# Fitting an antibody to a charged surface on a FadR/GntR regulator

This site asks a binder to do two chemical jobs at once. It must cover a patch of nonpolar side chains, and it must satisfy the arginines, lysine and glutamates around that patch, because charges stripped of water are costly unless they find new partners. The target is a FadR/GntR family transcriptional regulator from Burkholderiales, possibly just one domain of it, and the binder is an antibody Fv. All structures and binding effects described here are computed, and none is measured.

Target sequence: MAFPRLHTPPTLTDTVAKQLLAEIDAGRVLPGEKLPTETRLAEQFGVSRTVIREAVSRLRQDGIVEARQGSGVFVTGQGGERALRIDAAELS

Starting antibody: VH: DVKLQESGGGSVKLGGSLKLSCVVSGFSISNEHMSWVRQTPEKRLELVAVIEPDGSKTYYPDNVKGRFTISRDNAENTLYLQMSSLKSEDTALYYCARLGFLAPVFDYWGQGTSVTVSS VL: DIQLTQSPASLAVSLGQRATISCRASQSLEYDGEYDLHWYQHKPGQPPKLLIKYADQLRSGVPARFSGSGSGTDFTLNIHPVEEEDTATYYCQHIYKDTVTFGGGTKLEIK

The two are predicted to dock like this:
Amino acid sequence: MAFPRLHTPPTLTDTVAKQLLAEIDAGRVLPGEKLPTETRLAEQFGVSRTVIREAVSRLRQDGIVEARQGSGVFVTGQGGERALRIDAAELS
Amino acid sequence: DVKLQESGGGSVKLGGSLKLSCVVSGFSISNEHMSWVRQTPEKRLELVAVIEPDGSKTYYPDNVKGRFTISRDNAENTLYLQMSSLKSEDTALYYCARLGFLAPVFDYWGQGTSVTVSS
Amino acid sequence: DIQLTQSPASLAVSLGQRATISCRASQSLEYDGEYDLHWYQHKPGQPPKLLIKYADQLRSGVPARFSGSGSGTDFTLNIHPVEEEDTATYYCQHIYKDTVTFGGGTKLEIK
């Protein structure tokens, strides 16, 4: 008897990171522009600030955003190559 | 290459009805908050309606609530505004606009369609 | 409910000079170290155009002669140097939850 294959469900962090990337791809925050603060993002997504921080950290690791000391988190000009790590749990 | 094209404006008598359309190209409205904003003859801008991406929630200011209905057809990439019980203060240039969820600003607008309500 | 009062209602500025447009909110717009106050330009015969987000964040592609400043309840749009194509009505805008408020507009003419 074979067990059915199961996909690992996405974490909340995976879901937020994917949605943030989609917002950037839709042009709602353009390259060189600032993301909302963690507090605003937490309110907007209805999640904890910890979840937001982790999601933003993933986008930073992928080079999609960058922190500028004292100024916030900004969208970079890097596009196109970002998706697979963020989408892995969903098997896009 | 983003275009929002409104249509359906015109002259209508007090108490009448009118349906506006906005055909969008250059992006899919399926994941977007879409809105109607109007400019009065006095050049004031006023929110008229907002609709969530799946149509599950709509928002209206009190002065149009119960008289106007925003709707969307995501398959046709088209936004609508059904206006009923029209009043003279509804005379305006009506814009279709995208309202950002993440950055709550109106970043794309159409050219507008004119509505004149007369006795 | 937050009200936005723009001043002046209209102004005429000589080519190459500075135009200064004010927007006053009935209460502080501060949230988490930012101000939810945005600026739009509406040129005759064109759709409105977003210029500035969050009081001072210039939209990509908007000329650097546009700038925004302010805090709390008092905000300013500056245009320097003013060019002929800047003839337009300028609006400030705030959003809180689902309530959207626009200022009354300021008409700029080049004299």

HC and LC mark the antibody's heavy and light chains, each numbered sequentially; residues with no chain label belong to the target.

In the starting model, HC Phe101 and HC Leu102 of CDR-H3 lie against the target's helices, with HC Leu102 reaching the loop between them. HC Glu32 forms a salt bridge with Arg28, and HC Arg98 hydrogen-bonds to the backbone of Ala26. The light chain presents acidic residues to Lys34 and Arg40, and basic ones to Glu33. Each variant is built on, and compared with, the best design so far, called the incumbent.

## 1. HC Ser56, Leu102 and Ala103

Swapping HC Ser56 to Gly, HC Leu102 to Ile and HC Ala103 to Gln gives a predicted gain. HC Ala103 only grazes Arg28, whereas the longer, polar glutamine hydrogen-bonds to the backbone of Lys34 and rests on Pro36. Isoleucine keeps most of the leucine's contacts, trading Val29 for Leu41, and LC Gln57 now meets Lys34. HC position 56, in CDR-H2, has no lasting contact either way.

The new hydrogen bond is a plausible contributor, since exposed loop backbone offers polar partners, but no swap is tested alone. All three carry forward.

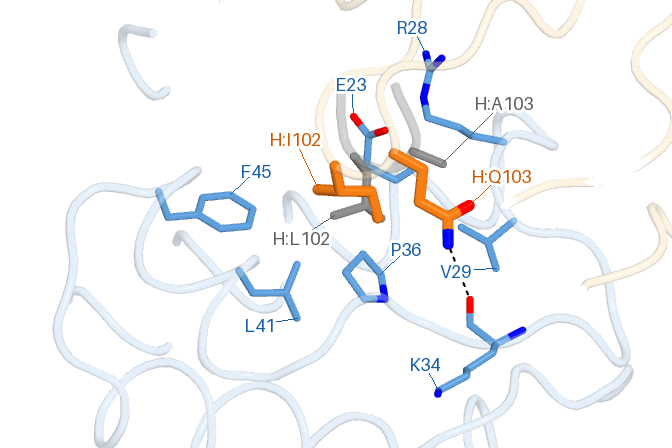
HC Leu102 to Ile and HC Ala103 to Gln near Lys34, Pro36, Leu41 and Phe45, with old side chains gray, new ones orange and target residues blue. Throughout, dashed lines are the polar contacts of just the one model drawn; only those that persist from model to model count as bonds in the text.

## 2. HC Phe101 and LC Asp98

The variant with HC Phe101 to Gln and LC Asp98 to Tyr is expected to help. The phenylalanine lies on Gln44 and Phe45; the glutamine instead lies against Arg28, a residue that may suit a flexible polar neighbour. HC Ile102 loses touch with Leu20, and LC position 98, in CDR-L3, stays off the target. Both swaps join the incumbent, their separate effects unresolved by this comparison.

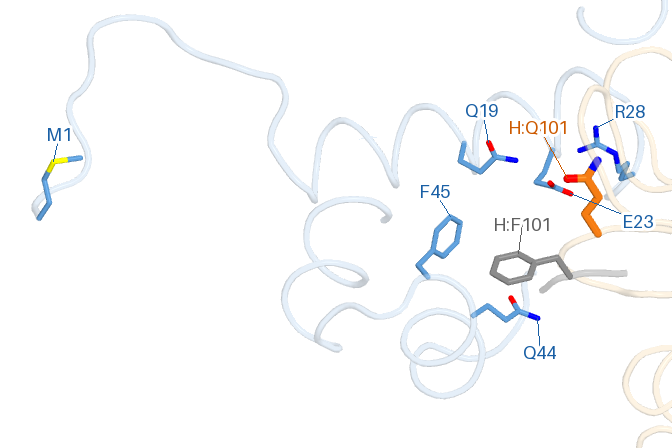
HC Phe101 to Gln, shown with Glu23, Arg28, Gln44 and Phe45.

## 3. HC Phe27 and Ile102

Changing HC Phe27 to Ser and HC Ile102 to Val brings a large predicted loss. Valine, one carbon shorter, keeps Glu23 and Pro36 and picks up Leu20, but lets go of Val29 and Leu41. HC Arg98 also loses its bond to Ala26. Poorer filling of the nonpolar patch may be responsible, although HC Phe27, which makes no stable target contact, could be supporting CDR-H1. Neither swap is kept.

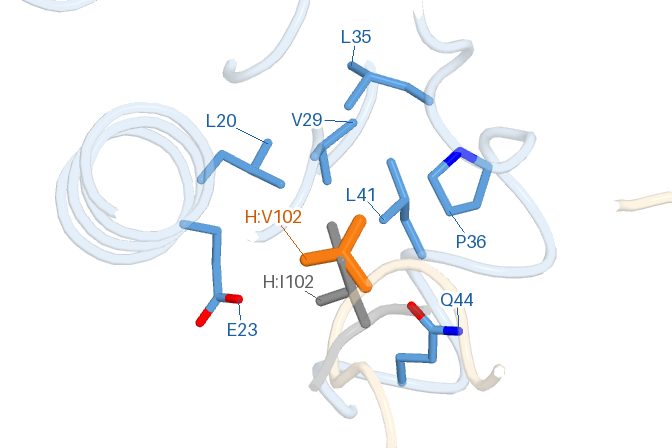
HC Ile102 to Val among Leu20, Glu23, Val29, Pro36 and Leu41.

## 4. HC Pro53

On its own, HC Pro53 to Ser is expected to help. Neither residue at this CDR-H2 position holds a contact with the target, so the contacts do not explain the gain. Removing proline's ring may let the loop settle differently, but that is conjecture. The serine carries forward.

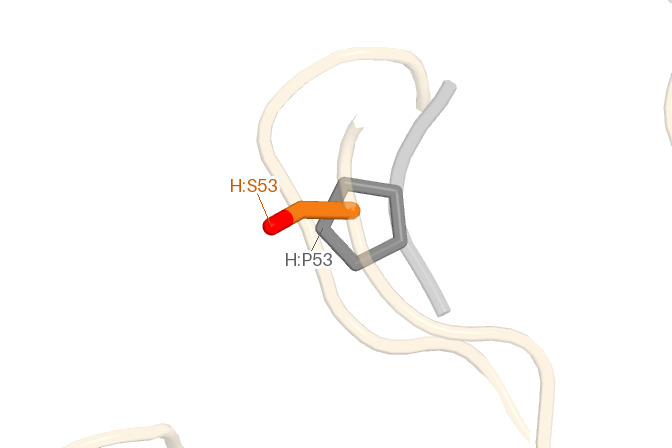
HC Pro53 to Ser, with no target residue near enough to draw.

## 5. LC Tyr96 and Thr99

Together, LC Tyr96 to Asp and LC Thr99 to Val leave predicted binding about level. Both CDR-L3 positions are off the interface before and after. LC Arg59 adds some packing against Glu33, with no evident benefit, and the incumbent stays.

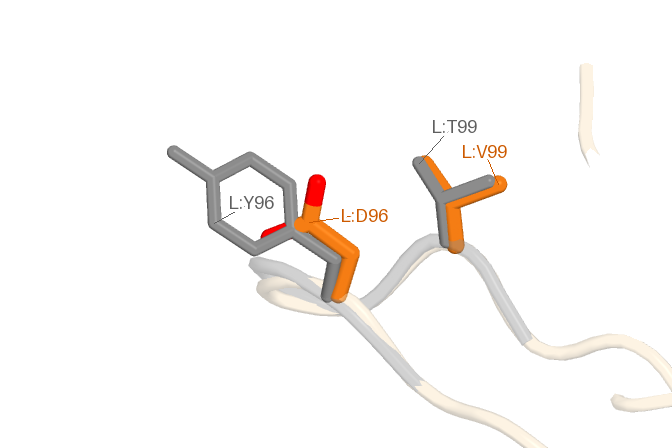
LC Tyr96 to Asp and LC Thr99 to Val, with no target residue in drawing range.

## 6. HC Arg98, HC Ile102 and LC Asp32

Combining HC Arg98 to Thr, HC Ile102 to Phe and LC Asp32 to Asn is expected to hurt badly. Threonine touches Arg28 but does not replace the arginine's bond to the Ala26 backbone. The bulky phenylalanine reaches Gln19 and Gln44 while giving up Val29 and Pro36. LC Asn32 still touches Thr39 but lacks the aspartate's hydrogen bonds to Thr37 and Thr39, perhaps because a neutral amide is a weaker acceptor than a carboxylate.

Elsewhere, HC Gln101 leaves Arg28 and LC Glu34 loses its salt bridge with Lys34. New contacts, including a bridge from HC Asp107 to Arg28, apparently do not compensate. Any of the swaps could be at fault, and all are dropped.

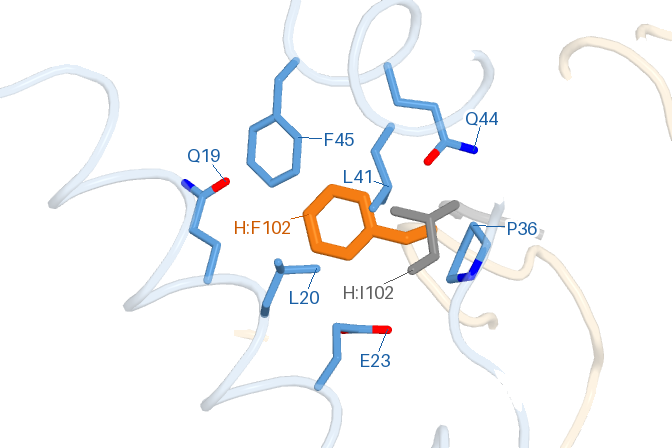
HC Ile102 to Phe beside Gln19, Glu23, Pro36, Leu41, Gln44 and Phe45.

## 7. HC Gln101

Reverting HC Gln101 to Phe produces a large predicted loss. The ring abandons Arg28 to lie on Glu23, Gln44 and Phe45, while the backbone of HC Asn31 gains a hydrogen bond to Arg28.

This lone swap shows that the model prefers glutamine here, and suggests that it contributed in variant 2. One reading is that covering Glu23 with a nonpolar ring costs more than touching Phe45 returns; another is that the contact with Arg28 is valuable in itself. Glutamine stays.

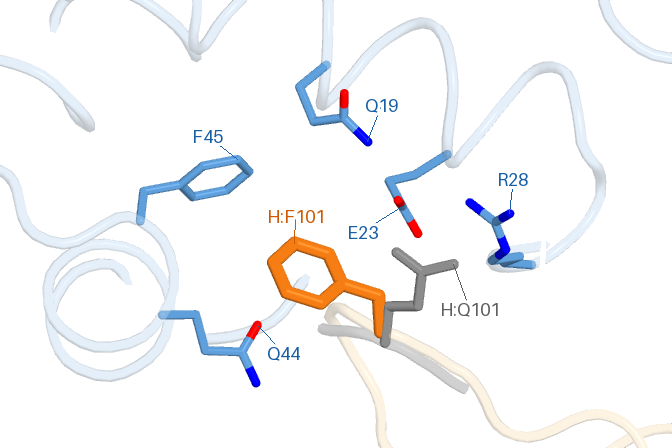
HC Gln101 to Phe, shown with Glu23, Arg28, Gln44 and Phe45.

## 8. HC Ser28, Asn31 and Gly55

Little changes in the prediction with HC Ser28 to Thr, HC Asn31 to Asp and HC Gly55 to Asp. HC position 31, in CDR-H1, only brushes Arg28 with either side chain, and the other two have no persistent target contact. The incumbent is retained.

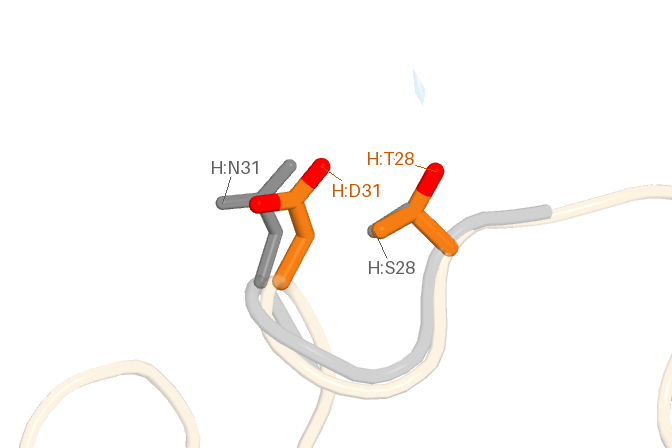
HC Asn31 to Asp and HC Ser28 to Thr, with no target residue close enough to show.

## 9. HC Asn31 and LC Tyr96

Pairing HC Asn31 to Asp with LC Tyr96 to Asp is expected to make no real difference. The HC aspartate again just skims Arg28, and the LC aspartate finds no target partner. Neither is adopted.

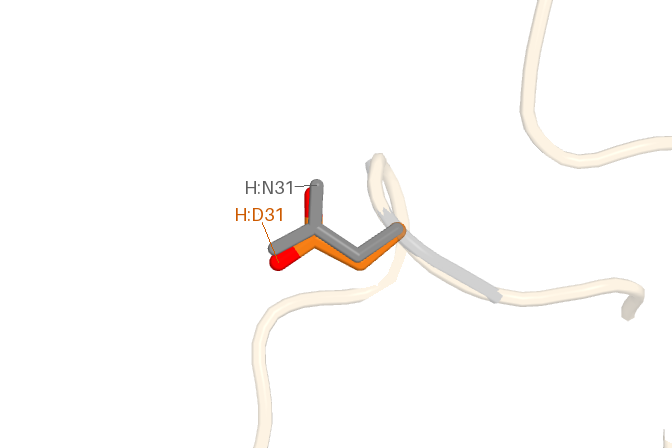
HC Asn31 to Asp, drawn without any neighbouring target residue.

## 10. HC Arg98 and LC Tyr54

A large predicted loss follows HC Arg98 to Phe and LC Tyr54 to Leu. Phenylalanine lies against Arg28, but its ring cannot hydrogen-bond to the Ala26 backbone. HC Gln101 loses Arg28, and HC Glu32 comes close to the like-charged Glu23, despite new contacts from HC Phe27 and HC Leu99. LC position 54, in CDR-L2, only grazes Arg40 in either form.

HC Arg98 might look like a liability next to the positive Arg28, yet both variants that replace it fare much worse. Its hydrogen bond may outweigh the repulsion, though neither variant isolates it. Both swaps are discarded.

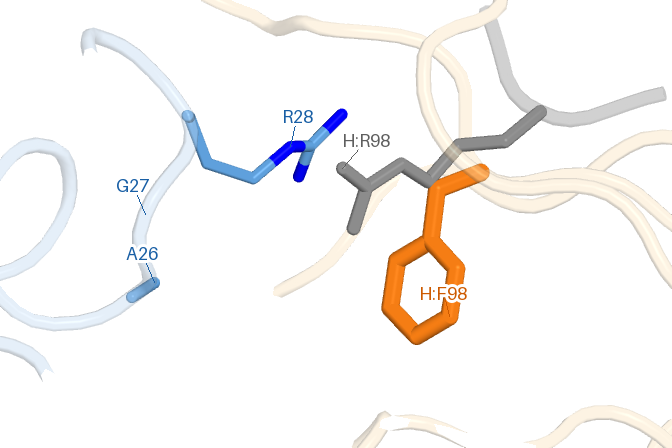
HC Arg98 to Phe next to Ala26, Gly27 and Arg28.

## 11. HC Asn31

Alone, HC Asn31 to Asp is predicted to be neutral. An acid near Arg28 looks attractive, but the contact stays marginal and no salt bridge forms. The incumbent keeps its asparagine.

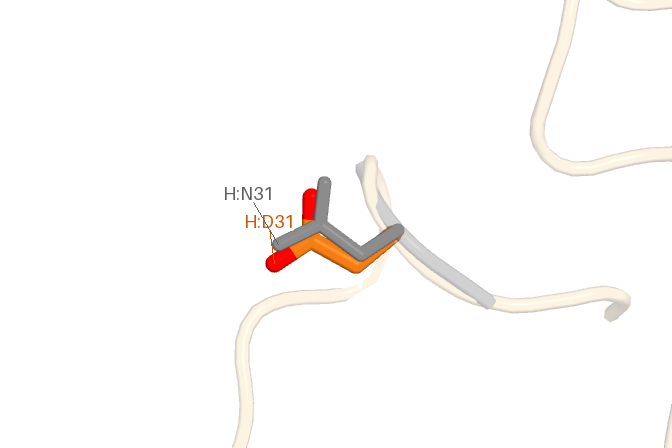
HC Asn31 to Asp, with no target residue in drawing range.

## 12. LC Tyr96

LC Tyr96 to Asp by itself is expected neither to help nor to hurt. Neither side chain engages the target, which probably explains why such a big chemical change is tolerated. The tyrosine remains.

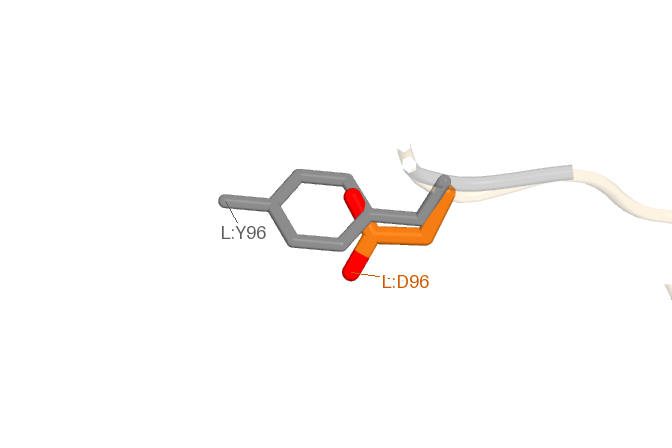
LC Tyr96 to Asp, with no target residue near enough to show.

## 13. HC Asn31 and Asp54

With HC Asn31 to Asp and HC Asp54 to Gly, predicted binding is essentially unchanged. HC position 31 still just brushes Arg28, and HC position 54, in CDR-H2, makes no lasting contact. The incumbent stands.

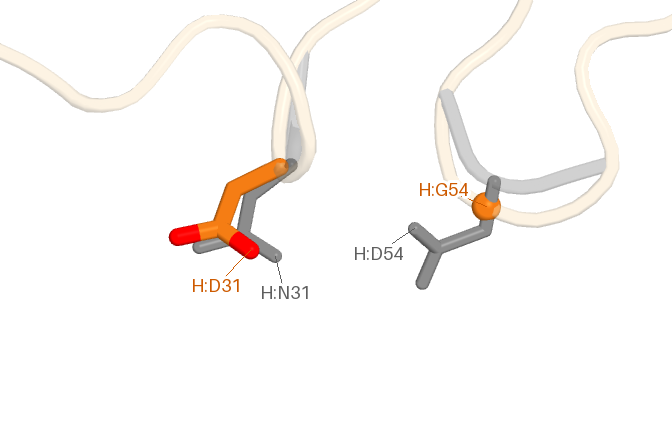
HC Asn31 to Asp and HC Asp54 to Gly, with no target residue close enough to draw.

## 14. HC Ile102, HC Asp107 and LC Tyr31

Taking HC Ile102 to Ala, HC Asp107 to Trp and LC Tyr31 to Phe is expected to hurt greatly. Alanine retains only Phe45 from the isoleucine's contacts. Tryptophan presses on Arg28, which the aspartate only skims. LC Phe31, lacking the tyrosine hydroxyl, loses the hydrogen bond to Glu43, and it also leaves Thr39.

The antibody shifts on the target. HC Glu32 and HC Gln101 lose Arg28, and HC Arg98 loses Ala26, while CDR-H3 makes substitute contacts with Arg28, Gln44 and Phe45. A shrunken anchor and a bulky addition could each cause this rearrangement. None of the swaps is kept.

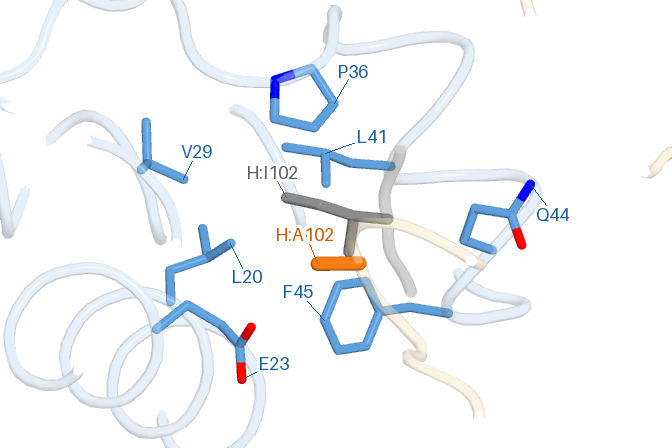
HC Ile102 to Ala among Glu23, Val29, Pro36, Leu41 and Phe45.

## 15. HC Asp107, LC Tyr31 and LC Ser60

The set of HC Asp107 to Tyr, LC Tyr31 to Phe and LC Ser60 to Pro gives a large predicted loss. The new tyrosine lies on Arg28 and bonds to its backbone. LC Phe31, however, keeps its packing while losing the hydrogen bonds to Glu43 and Arg40. LC Pro60 still covers Leu30 and Glu33, but with neither a hydroxyl nor a backbone NH, it forfeits the serine's bonds to Pro31 and Glu33. HC Ile102 also slips off Val29.

The lost hydrogen bonds are a likely cause, although the blame cannot be divided. The incumbent is unchanged.

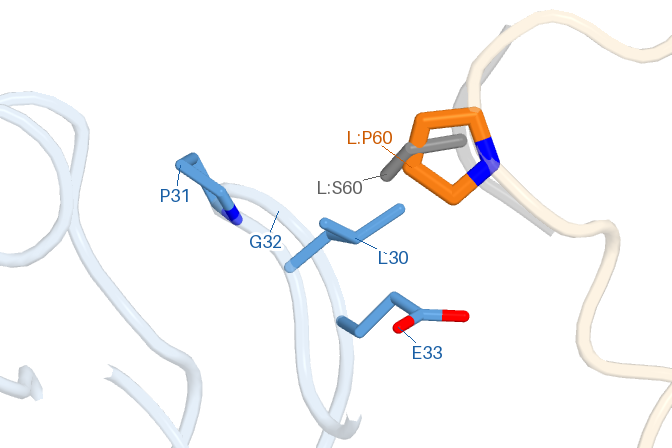
LC Ser60 to Pro beside Leu30, Pro31, Gly32 and Glu33.

## 16. HC Ser28

HC Ser28 to Thr has no appreciable predicted effect. The extra methyl group sits at a CDR-H1 position without stable target contacts, and the swap is not adopted.

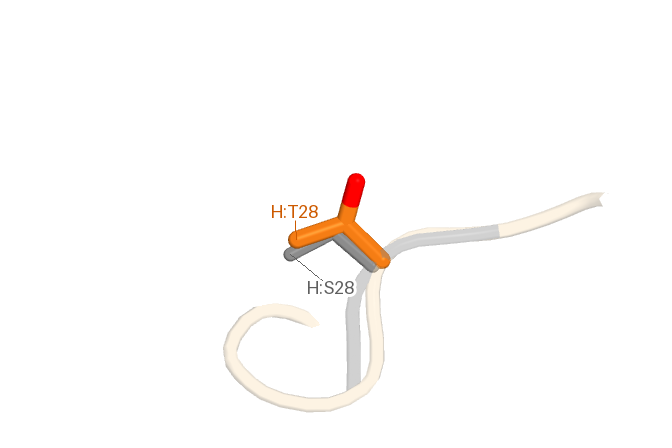
HC Ser28 to Thr, with no target residue in drawing range.

## The best design and what the target wants

The best design is variant 4, which carries HC Pro53 to Ser, HC Ser56 to Gly, HC Phe101 to Gln, HC Leu102 to Ile, HC Ala103 to Gln and LC Asp98 to Tyr. It is a large predicted gain over the start, with a confidently modelled interface.

Final antibody: VH: DVKLQESGGGSVKLGGSLKLSCVVSGFSISNEHMSWVRQTPEKRLELVAVIESDGGKTYYPDNVKGRFTISRDNAENTLYLQMSSLKSEDTALYYCARLGQIQPVFDYWGQGTSVTVSS VL: DIQLTQSPASLAVSLGQRATISCRASQSLEYDGEYDLHWYQHKPGQPPKLLIKYADQLRSGVPARFSGSGSGTDFTLNIHPVEEEDTATYYCQHIYKYTVTFGGGTKLEIK

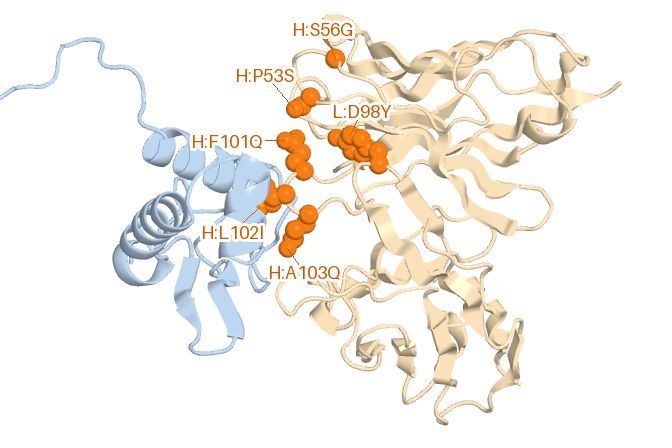
The final complex, with the target pale blue, the binder pale orange and side chains that differ from the start as orange spheres.

The predictions favor a medium-sized aliphatic anchor with polar neighbours. HC Ile102 covers Val29, Pro36, Leu41, Phe45 and Glu23; valine, alanine and phenylalanine there all appear in much poorer variants, always alongside other swaps. The clearest preference is for glutamine over phenylalanine at HC position 101, against Arg28. HC Gln103 reaches the Lys34 backbone, HC Arg98 holds the Ala26 backbone, and HC Glu32 pairs with Arg28.

On the light chain, the favored design keeps hydrogen-bonding groups at LC Tyr31 for Glu43, LC Asp32 for Thr37 and Thr39, and LC Ser60 for Pro31 and Glu33. Its charges complement the target's, with LC Glu34 and LC Asp36 facing Arg40, LC Glu34 also reaching Lys34, and LC Lys53 and LC Arg59 facing Glu33, though no variant swaps these four.

The predictions argue against trading hydrogen bonds for nonpolar bulk, including aromatics at HC positions 98 and 107 beside Arg28, and they offer no reward for acids that fall short of a partner. Most swaps away from the interface change little, but serine at HC position 53 is favored without making any lasting contact with the target.